Student: The target is molybdopterin-guanine dinucleotide biosynthesis protein B from Desulfurella: MIFGGFKMSYVLGVIGHSNAGKTTLIEHIIAELKKENKLIGAIKHDVHDFEIDHKGKDTYRLKSAGASCVAISSQNKWALIQDVDKEKALKEILSFFDYCDYVFVEGYKLEDIPKIEVYRSEFSYTPLVQSGIENVILVVTDEPQRHFGVPTRHIDDYKGIVEFIKHHEHVSKMKK

The starting nanobody is: EVQLVESGGGLVQAGGSLRLSCVASGIPIGNSLHAWYRQPPGNERDWVATIEGHQTAYADSVKGRFTVSRDNAKNTLYLQMNSLEPEDTATYYCWDDDFNIWGQGTLVTVSS

Structure prediction before any mutation:
């Protein structure tokens, strides 16, 4: 925050093929940043149908009965599950995260945000950085010696990955 | 069990158009990431276009000439190729990210 401006969240995508370990990486990054008392948001893009509620809960029963929108609220948190006619844009979702220092976005491979790609050699997939996915700033991989055209870190080097992220954040903020 | 089958290739004169199809079987294409690649004769496979949900991306060499699209009712991915040039001659493949599968390819030959 500078000269009466508002704090802006640093938004970083995490992409990779299914089962590459995206969620595991995000979990570890969050744990490292929490040691520094950072407020962290997370968003997951699921291109398939999903269920986040549980059978037997009141909200699940109300939704199953035909409610188009259900919410639950308590003293310390709330949640909303809403049917939509059109997928919400990432920008709309991000508006709920303005108070966070960091927002990690799993998926949204074609969104115009900086991204980390998680690549594991055992899946023999073409790296997404080589499949027209732009703005990949780091490949996190079990093969860090392999040339991907961008910087690399080993998938287990969580402190090094967080240091890279913080450095990229700093440089990005200087480039107004 | 999951299979991608390309079709629509053929011989076309420079400046012409073709539409390639990639029909999926075994699962719906849905909104997941799919891509077109091409392999020119004697060369490596090059990326052409990608689609995920409603978003698309294109290689610089095809921007403005090629359009990738999807018809979920027909479980089919399309590549509309306009203003074709001899350099577009290649075998075209579709690729599914979720299952990491390729089709067998369809040959496009663009004559001068």
């Amino acid at each position: 925050m500078i000269f009466g401006g508002f704090k802006m969240s640093y938004v970083l995508g995490v992409i990779g093929h299914s089962n590459a370990g995206k969620t595991t990486l995000i979990e570890h990054i969050i744990a490292e940043l929490k040691k520094e008392n950072k407020l962290i948001g997370a968003i997951k893009h699921d291109v398939h149908d999903f269920e986040i509620d549980h059978k037997g809960k009141d909200t699940y029963r109300l939704k199953s009965a035909g409610a188009s929108c259900v919410a639950i609220s308590s003293q310390n948190k709330w949640a909303l599950i809403q049917d939509v006619d059109k997928e919400k844009a990432l920008k709309e979702i991000l508006s709920f995260f303005d108070y966070c220092d960091y927002v990690f976005v799993e998926g949204y491979k074609l969104e115009d945000i900086p991204k980390i790609e998680v690549y594991r050699s055992e899946f023999s997939y073409t790296p997404l950085v080589q499949s027209g996915i732009e703005n990949v700033i780091l490949v996190v991989t079990d093969e860090p010696q392999r040339h991907f055209g961008v910087p690399t870190r080993h998938i287990d080097d969580y402190k090094g990955i967080v240091e890279f992220i913080k450095h990229h954040e700093h440089v990005s903020k200087m480039k107004k | 069990e999951v299979q991608l089958v390309e079709s629509g290739g053929g011989l076309v004169q420079a400046g012409g158009s073709l539409r390639l199809s990639c029909v999926a079987s075994g699962i719906p294409i849905g909104n997941s990431l799919h891509a077109w690649y091409r392999q020119p004769p004697g060369n490596e496979r090059d990326w052409v276009a990608t689609i995920e949900g409603h978003q698309t991306a294109y290689a610089d060499s095809v921007k403005g000439r090629f359009t990738v699209s999807r018809d979920n009712a027909k479980n089919t991915l399309y590549l509309q190729m306009n203003s074709l040039e001899p350099e577009d001659t290649a075998t075209y493949y579709c690729w599914d990210d979720d299952f990491n599968i390729w089709g067998q390819g369809t040959l496009v030959t663009v004559s001068s």

All structures and shifts in binding here are predictions, and none comes from a measurement.

Numbering sequentially along each chain, what does E52->L/N100->V do to the nanobody?

Tutor: It gives a predicted loss. The changes put hydrophobic side chains in place of an acid in CDR2 and an amide in CDR3. Neither the start nor the mutant has a reliable placement on the target, so contacts cannot explain the result.

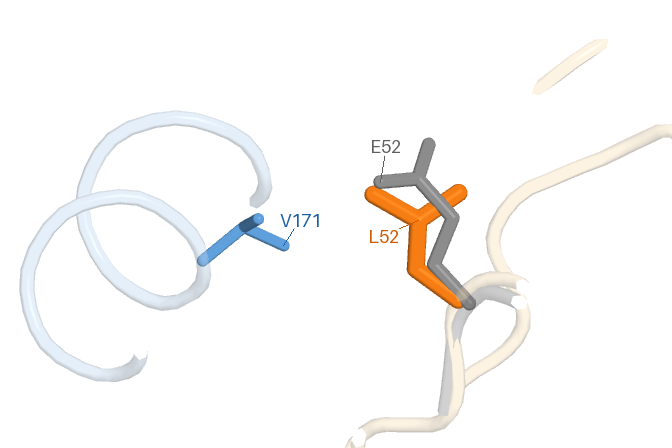
E52->L near target V171, with the old binder laid onto the new pose, the old side chain gray, the new one orange and the target blue. Here and below, any dashes link polar atoms that lie close in one sampled model; only those that persist from model to model count as bonds in the text.

Student: What about D98->Q/N100->I, both in CDR3?

Tutor: The predicted effect is negative. One change removes a charge and the other trades an amide for a branched hydrocarbon, but the binding mode stays uncertain and neither can be singled out.

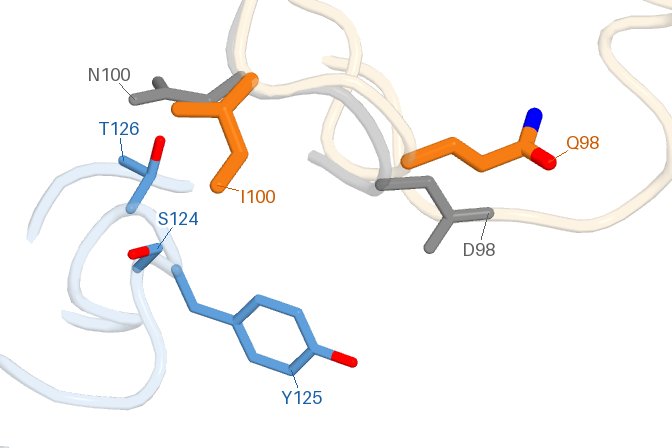
D98->Q/N100->I with target S124, Y125 and T126, the old binder laid onto the new pose.

Student: And E52->V/Q55->L?

Tutor: This mutant is predicted to bind more weakly. CDR2 gives up side chains that can form hydrogen bonds, though without a trustworthy pose I cannot say whether that is the cause.

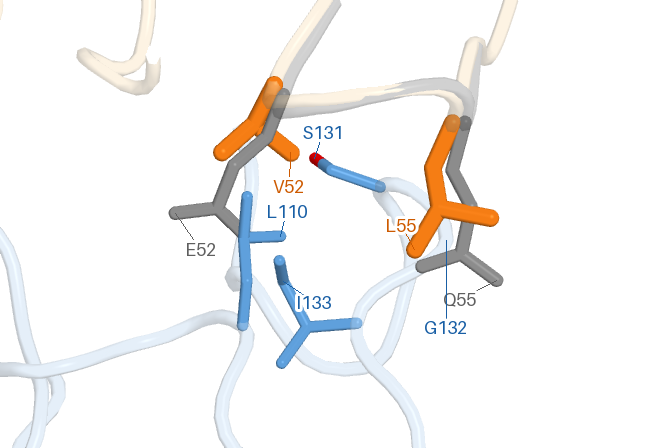
E52->V/Q55->L with target L110, S131, G132 and I133, the old binder laid onto the new pose.

Student: How does L33->M/D97->N fare?

Tutor: It is a predicted loss. CDR1 gets a more flexible hydrophobic residue and CDR3 a neutral counterpart of aspartate, and the nanobody still finds no settled position.

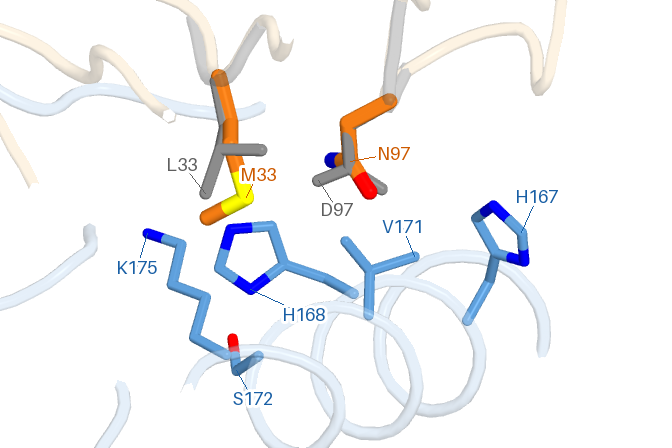
L33->M/D97->N with target H167, H168, V171, S172 and K175, the old binder laid onto the new pose.

Student: What happens with S32->Y?

Tutor: Binding is predicted to weaken. A large ring replaces a small CDR1 side chain, but there are no dependable contacts to show why that hurts.

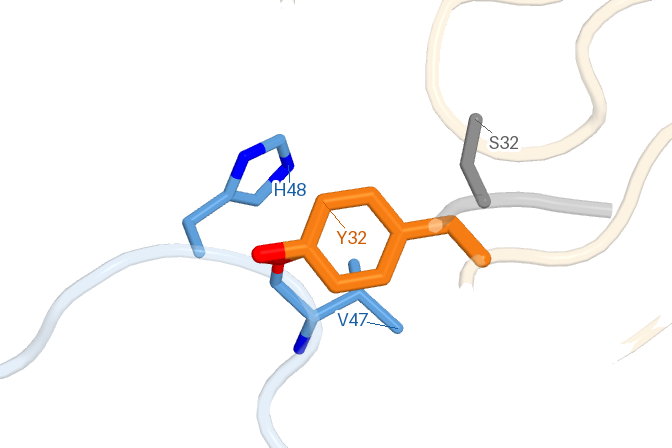
S32->Y with target V47 and H48.

Student: And next door, N31->D?

Tutor: Predicted binding is about the same. The new aspartate lies near target E87, another negative charge, which offers no attraction. We stay with the starting sequence.

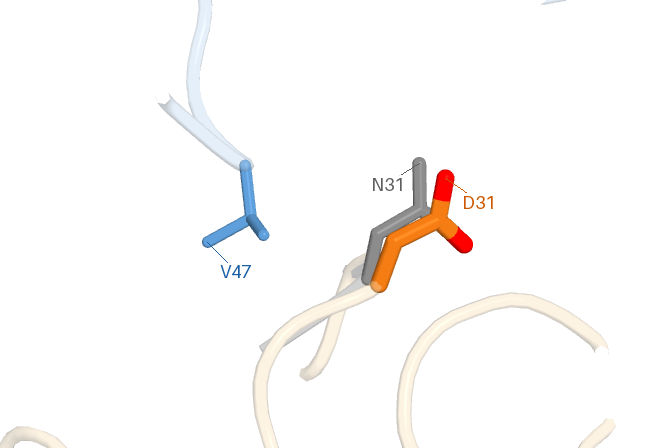
N31->D with target V47.

Student: What does T50->V do?

Tutor: It makes little predicted difference. Valine keeps the shape of this CDR2 threonine without its hydroxyl, and the pose remains unresolved.

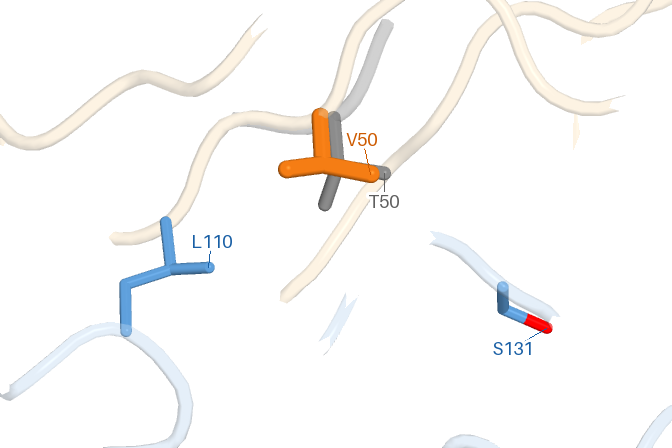
T50->V with target L110 and S131.

Student: What about D97->F?

Tutor: That is a large predicted gain. Where the start has no reliable pose, the mutant settles with this CDR3 ring against target G16, H17, K109, Y125 and L128. Those residues offer rings, a leucine and the hydrocarbon stem of a lysine, which probably suit phenylalanine far better than a small acid that is costly to take out of water. This becomes the parent sequence.

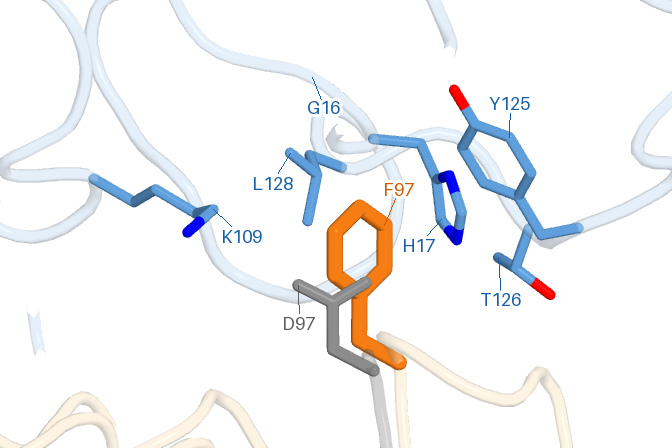
D97->F with target G16, H17, K109, Y125, T126 and L128.

Student: On that parent, how does N31->F/D98->Y do?

Tutor: The predicted effect is strongly negative. In the parent, N31 only grazes target V47, and D98 makes a backbone hydrogen bond with target H17. With both rings in place, the pose is no longer reliable. Bulk may disrupt the fit, but either change could be responsible.

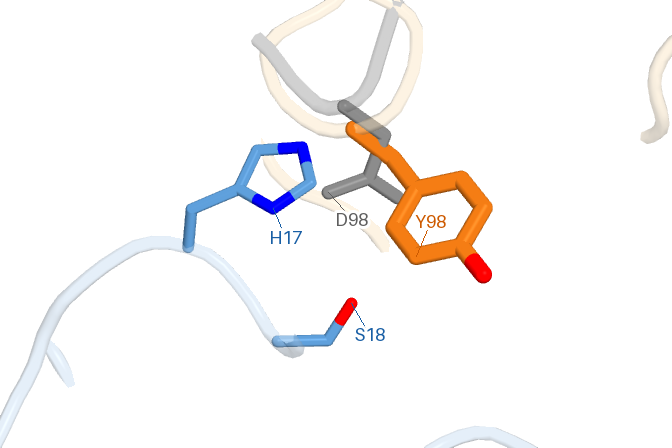
D98->Y with target H17 and S18.

Student: And W95->Y?

Tutor: It is predicted to bind far more weakly. W95 in CDR3 rests against target T126 and S131, and with tyrosine the binding mode becomes uncertain. Being aromatic is apparently not enough, and the broader tryptophan ring may be needed to fill the space or support the loop.

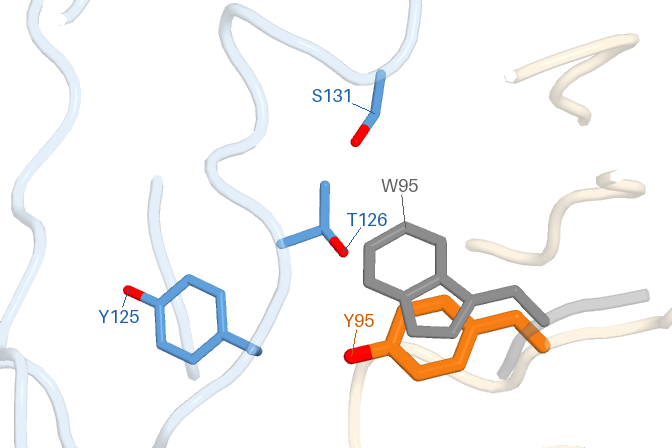
W95->Y with target Y125, T126 and S131.

Student: What does D98->E do?

Tutor: The predicted effect is roughly neutral. The backbone bond with target H17 stays, and the longer glutamate adds a hydrogen bond to target S18, while W95 loses touch with target S131. These may offset each other, and the parent sequence stays.

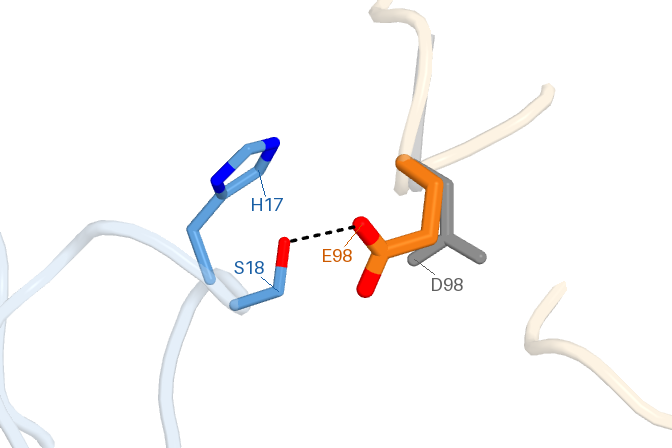
D98->E with target H17 and S18.

Student: How about Q55->F/W95->F?

Tutor: A large loss is predicted. The parent's Q55 lies against target L110 and hydrogen-bonds to target E111, a bond phenylalanine cannot make, and the mutant has no dependable pose. Since replacing W95 alone is already costly, I suspect that change, though this pair does not separate them.

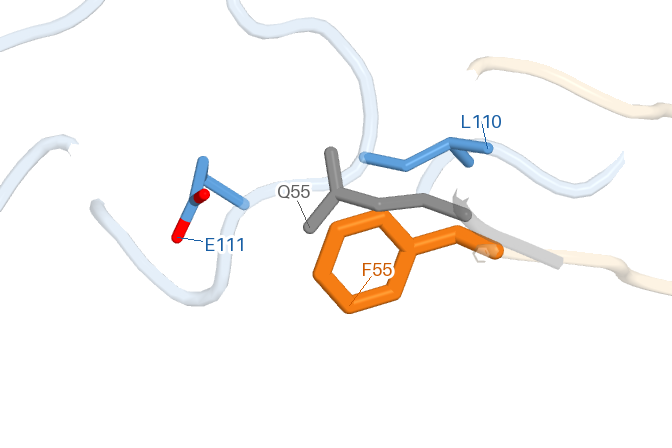
Q55->F with target L110 and E111.

Student: And T50->F/D98->E?

Tutor: This mutant is predicted to bind more tightly. T50 touches target L110 and hydrogen-bonds to the backbone of target S131. F50 gives up that bond but covers target L110, S131, G132 and I133, a largely nonpolar patch. E98 keeps the backbone bond and adds hydrogen bonds to target H17 and S18.

The rest of CDR2 engages further, with E52 meeting target L110, H54 meeting target E87, and Q55 lying closer against target E111. Meanwhile L33 leaves target L128, and framework Y37 loses its bonds to target Q130 and S131. As D98->E alone is neutral, the ring probably drives the gain, though it may need the glutamate. Both changes enter the parent sequence.

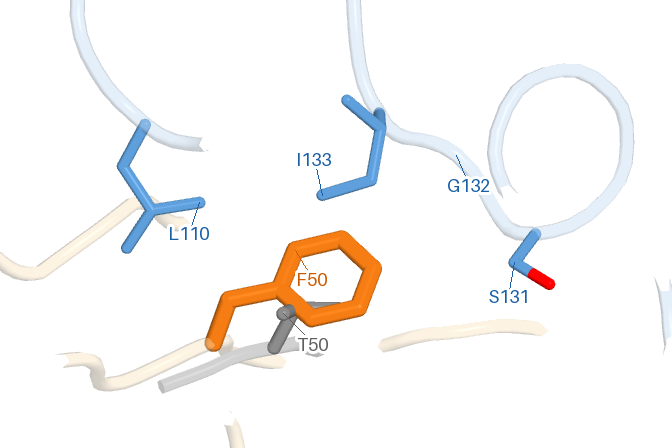
T50->F with target L110, S131, G132 and I133.

Student: What comes of S32->N?

Tutor: Predicted binding hardly moves. Both serine and asparagine just brush target V47, suggesting a peripheral position. H54 loses its contact with target E87 at no evident cost, and the change is not kept.

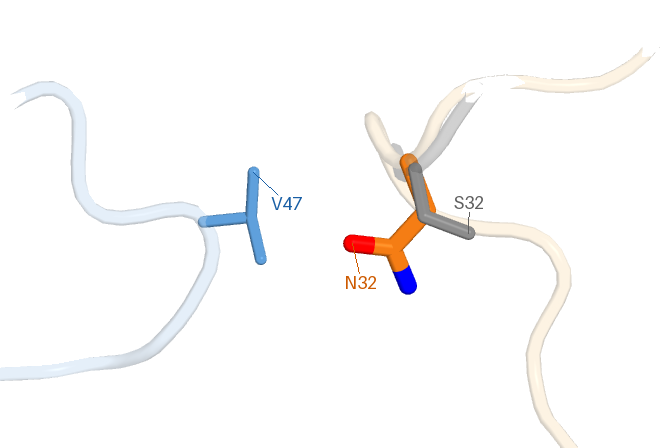
S32->N with target V47.

Student: And Q55->K?

Tutor: There is no clear predicted gain or loss. Lysine keeps the contact with target L110 but loses glutamine's packing and hydrogen bond with target E111. Despite their opposite charges, no salt bridge appears. The bond to E111 seems dispensable, and the parent keeps Q55.

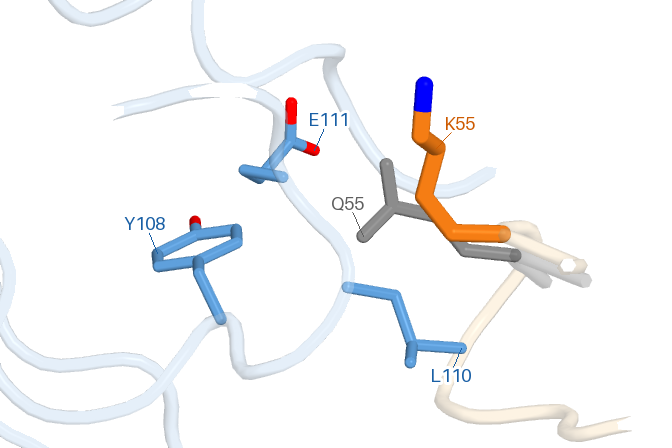
Q55->K with target Y108, L110 and E111.

Student: What about S32->V/E52->D?

Tutor: The predicted effect is negative. V32 sits more fully against target V47 than serine does. E52, however, touches target V47, K109 and L110, with both a salt bridge to K109 and a hydrogen bond to its backbone, whereas D52 retains only L110. H54 also leaves target E87. Aspartate is probably too short to reach the lysine, although the valine could contribute to the loss.

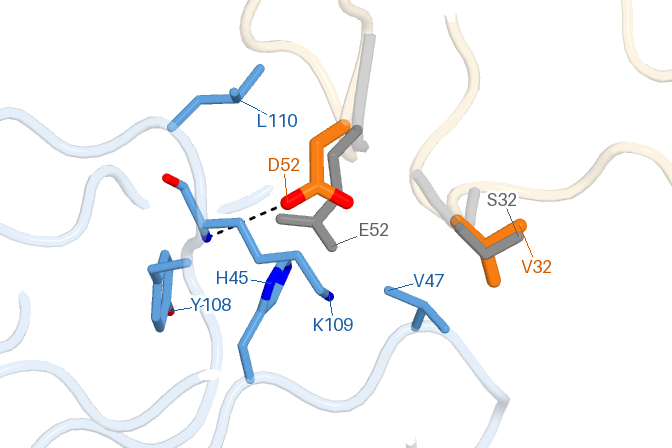
S32->V/E52->D with target H45, V47, Y108, K109 and L110.

Student: How does N100->D do?

Tutor: It brings a predicted gain. Aspartate stays against target Y125, as asparagine does, and adds a hydrogen bond to the backbone of target T126. W95 also regains contact with target S131. A carboxylate is a good acceptor for a backbone NH, which may steady CDR3 without adding bulk. The change joins the parent sequence.

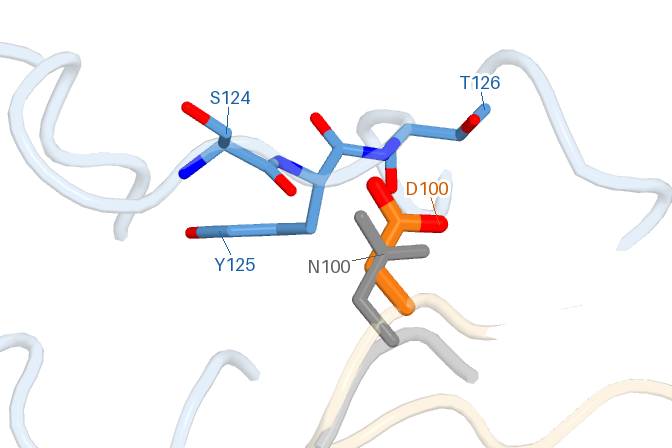
N100->D with target S124, Y125 and T126.

Student: Which design comes out best overall?

Tutor: The one carrying T50->F/D97->F/D98->E/N100->D. It is predicted to bind far more tightly than the start, with moderate confidence in the interface: EVQLVESGGGLVQAGGSLRLSCVASGIPIGNSLHAWYRQPPGNERDWVAFIEGHQTAYADSVKGRFTVSRDNAKNTLYLQMNSLEPEDTATYYCWDFEFDIWGQGTLVTVSS

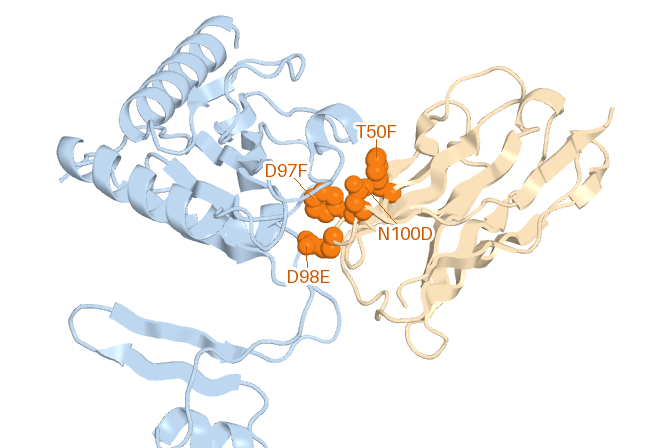
The final complex, with the target pale blue, the binder pale orange and side chains that differ from the start as orange spheres.

Student: So what does this target want from a binder?

Tutor: The predictions favor aromatic anchors with well-placed acids around them. The clearest anchor is F97, against target G16, H17, K109 and L128. F50 covers target L110, G132 and I133, and position 95 favors tryptophan, beside target S131.

Among the acids, E52 has the length to pair with target K109, and D100 bonds to the backbone of target T126. E98 bonds to target H17 and S18, although it brings no predicted gain alone. Positions 31, 32 and 55 tolerate the polar swaps tried.

The predictions argue against a smaller ring at 95 and, less firmly because those changes come in pairs, against shortening E52 or making it hydrophobic. Extra rings at 31, 32, 55 or 98 appear only in mutants with predicted losses, though mostly alongside another change. Aromatic bulk seems to pay where the target offers a nonpolar surface to receive it.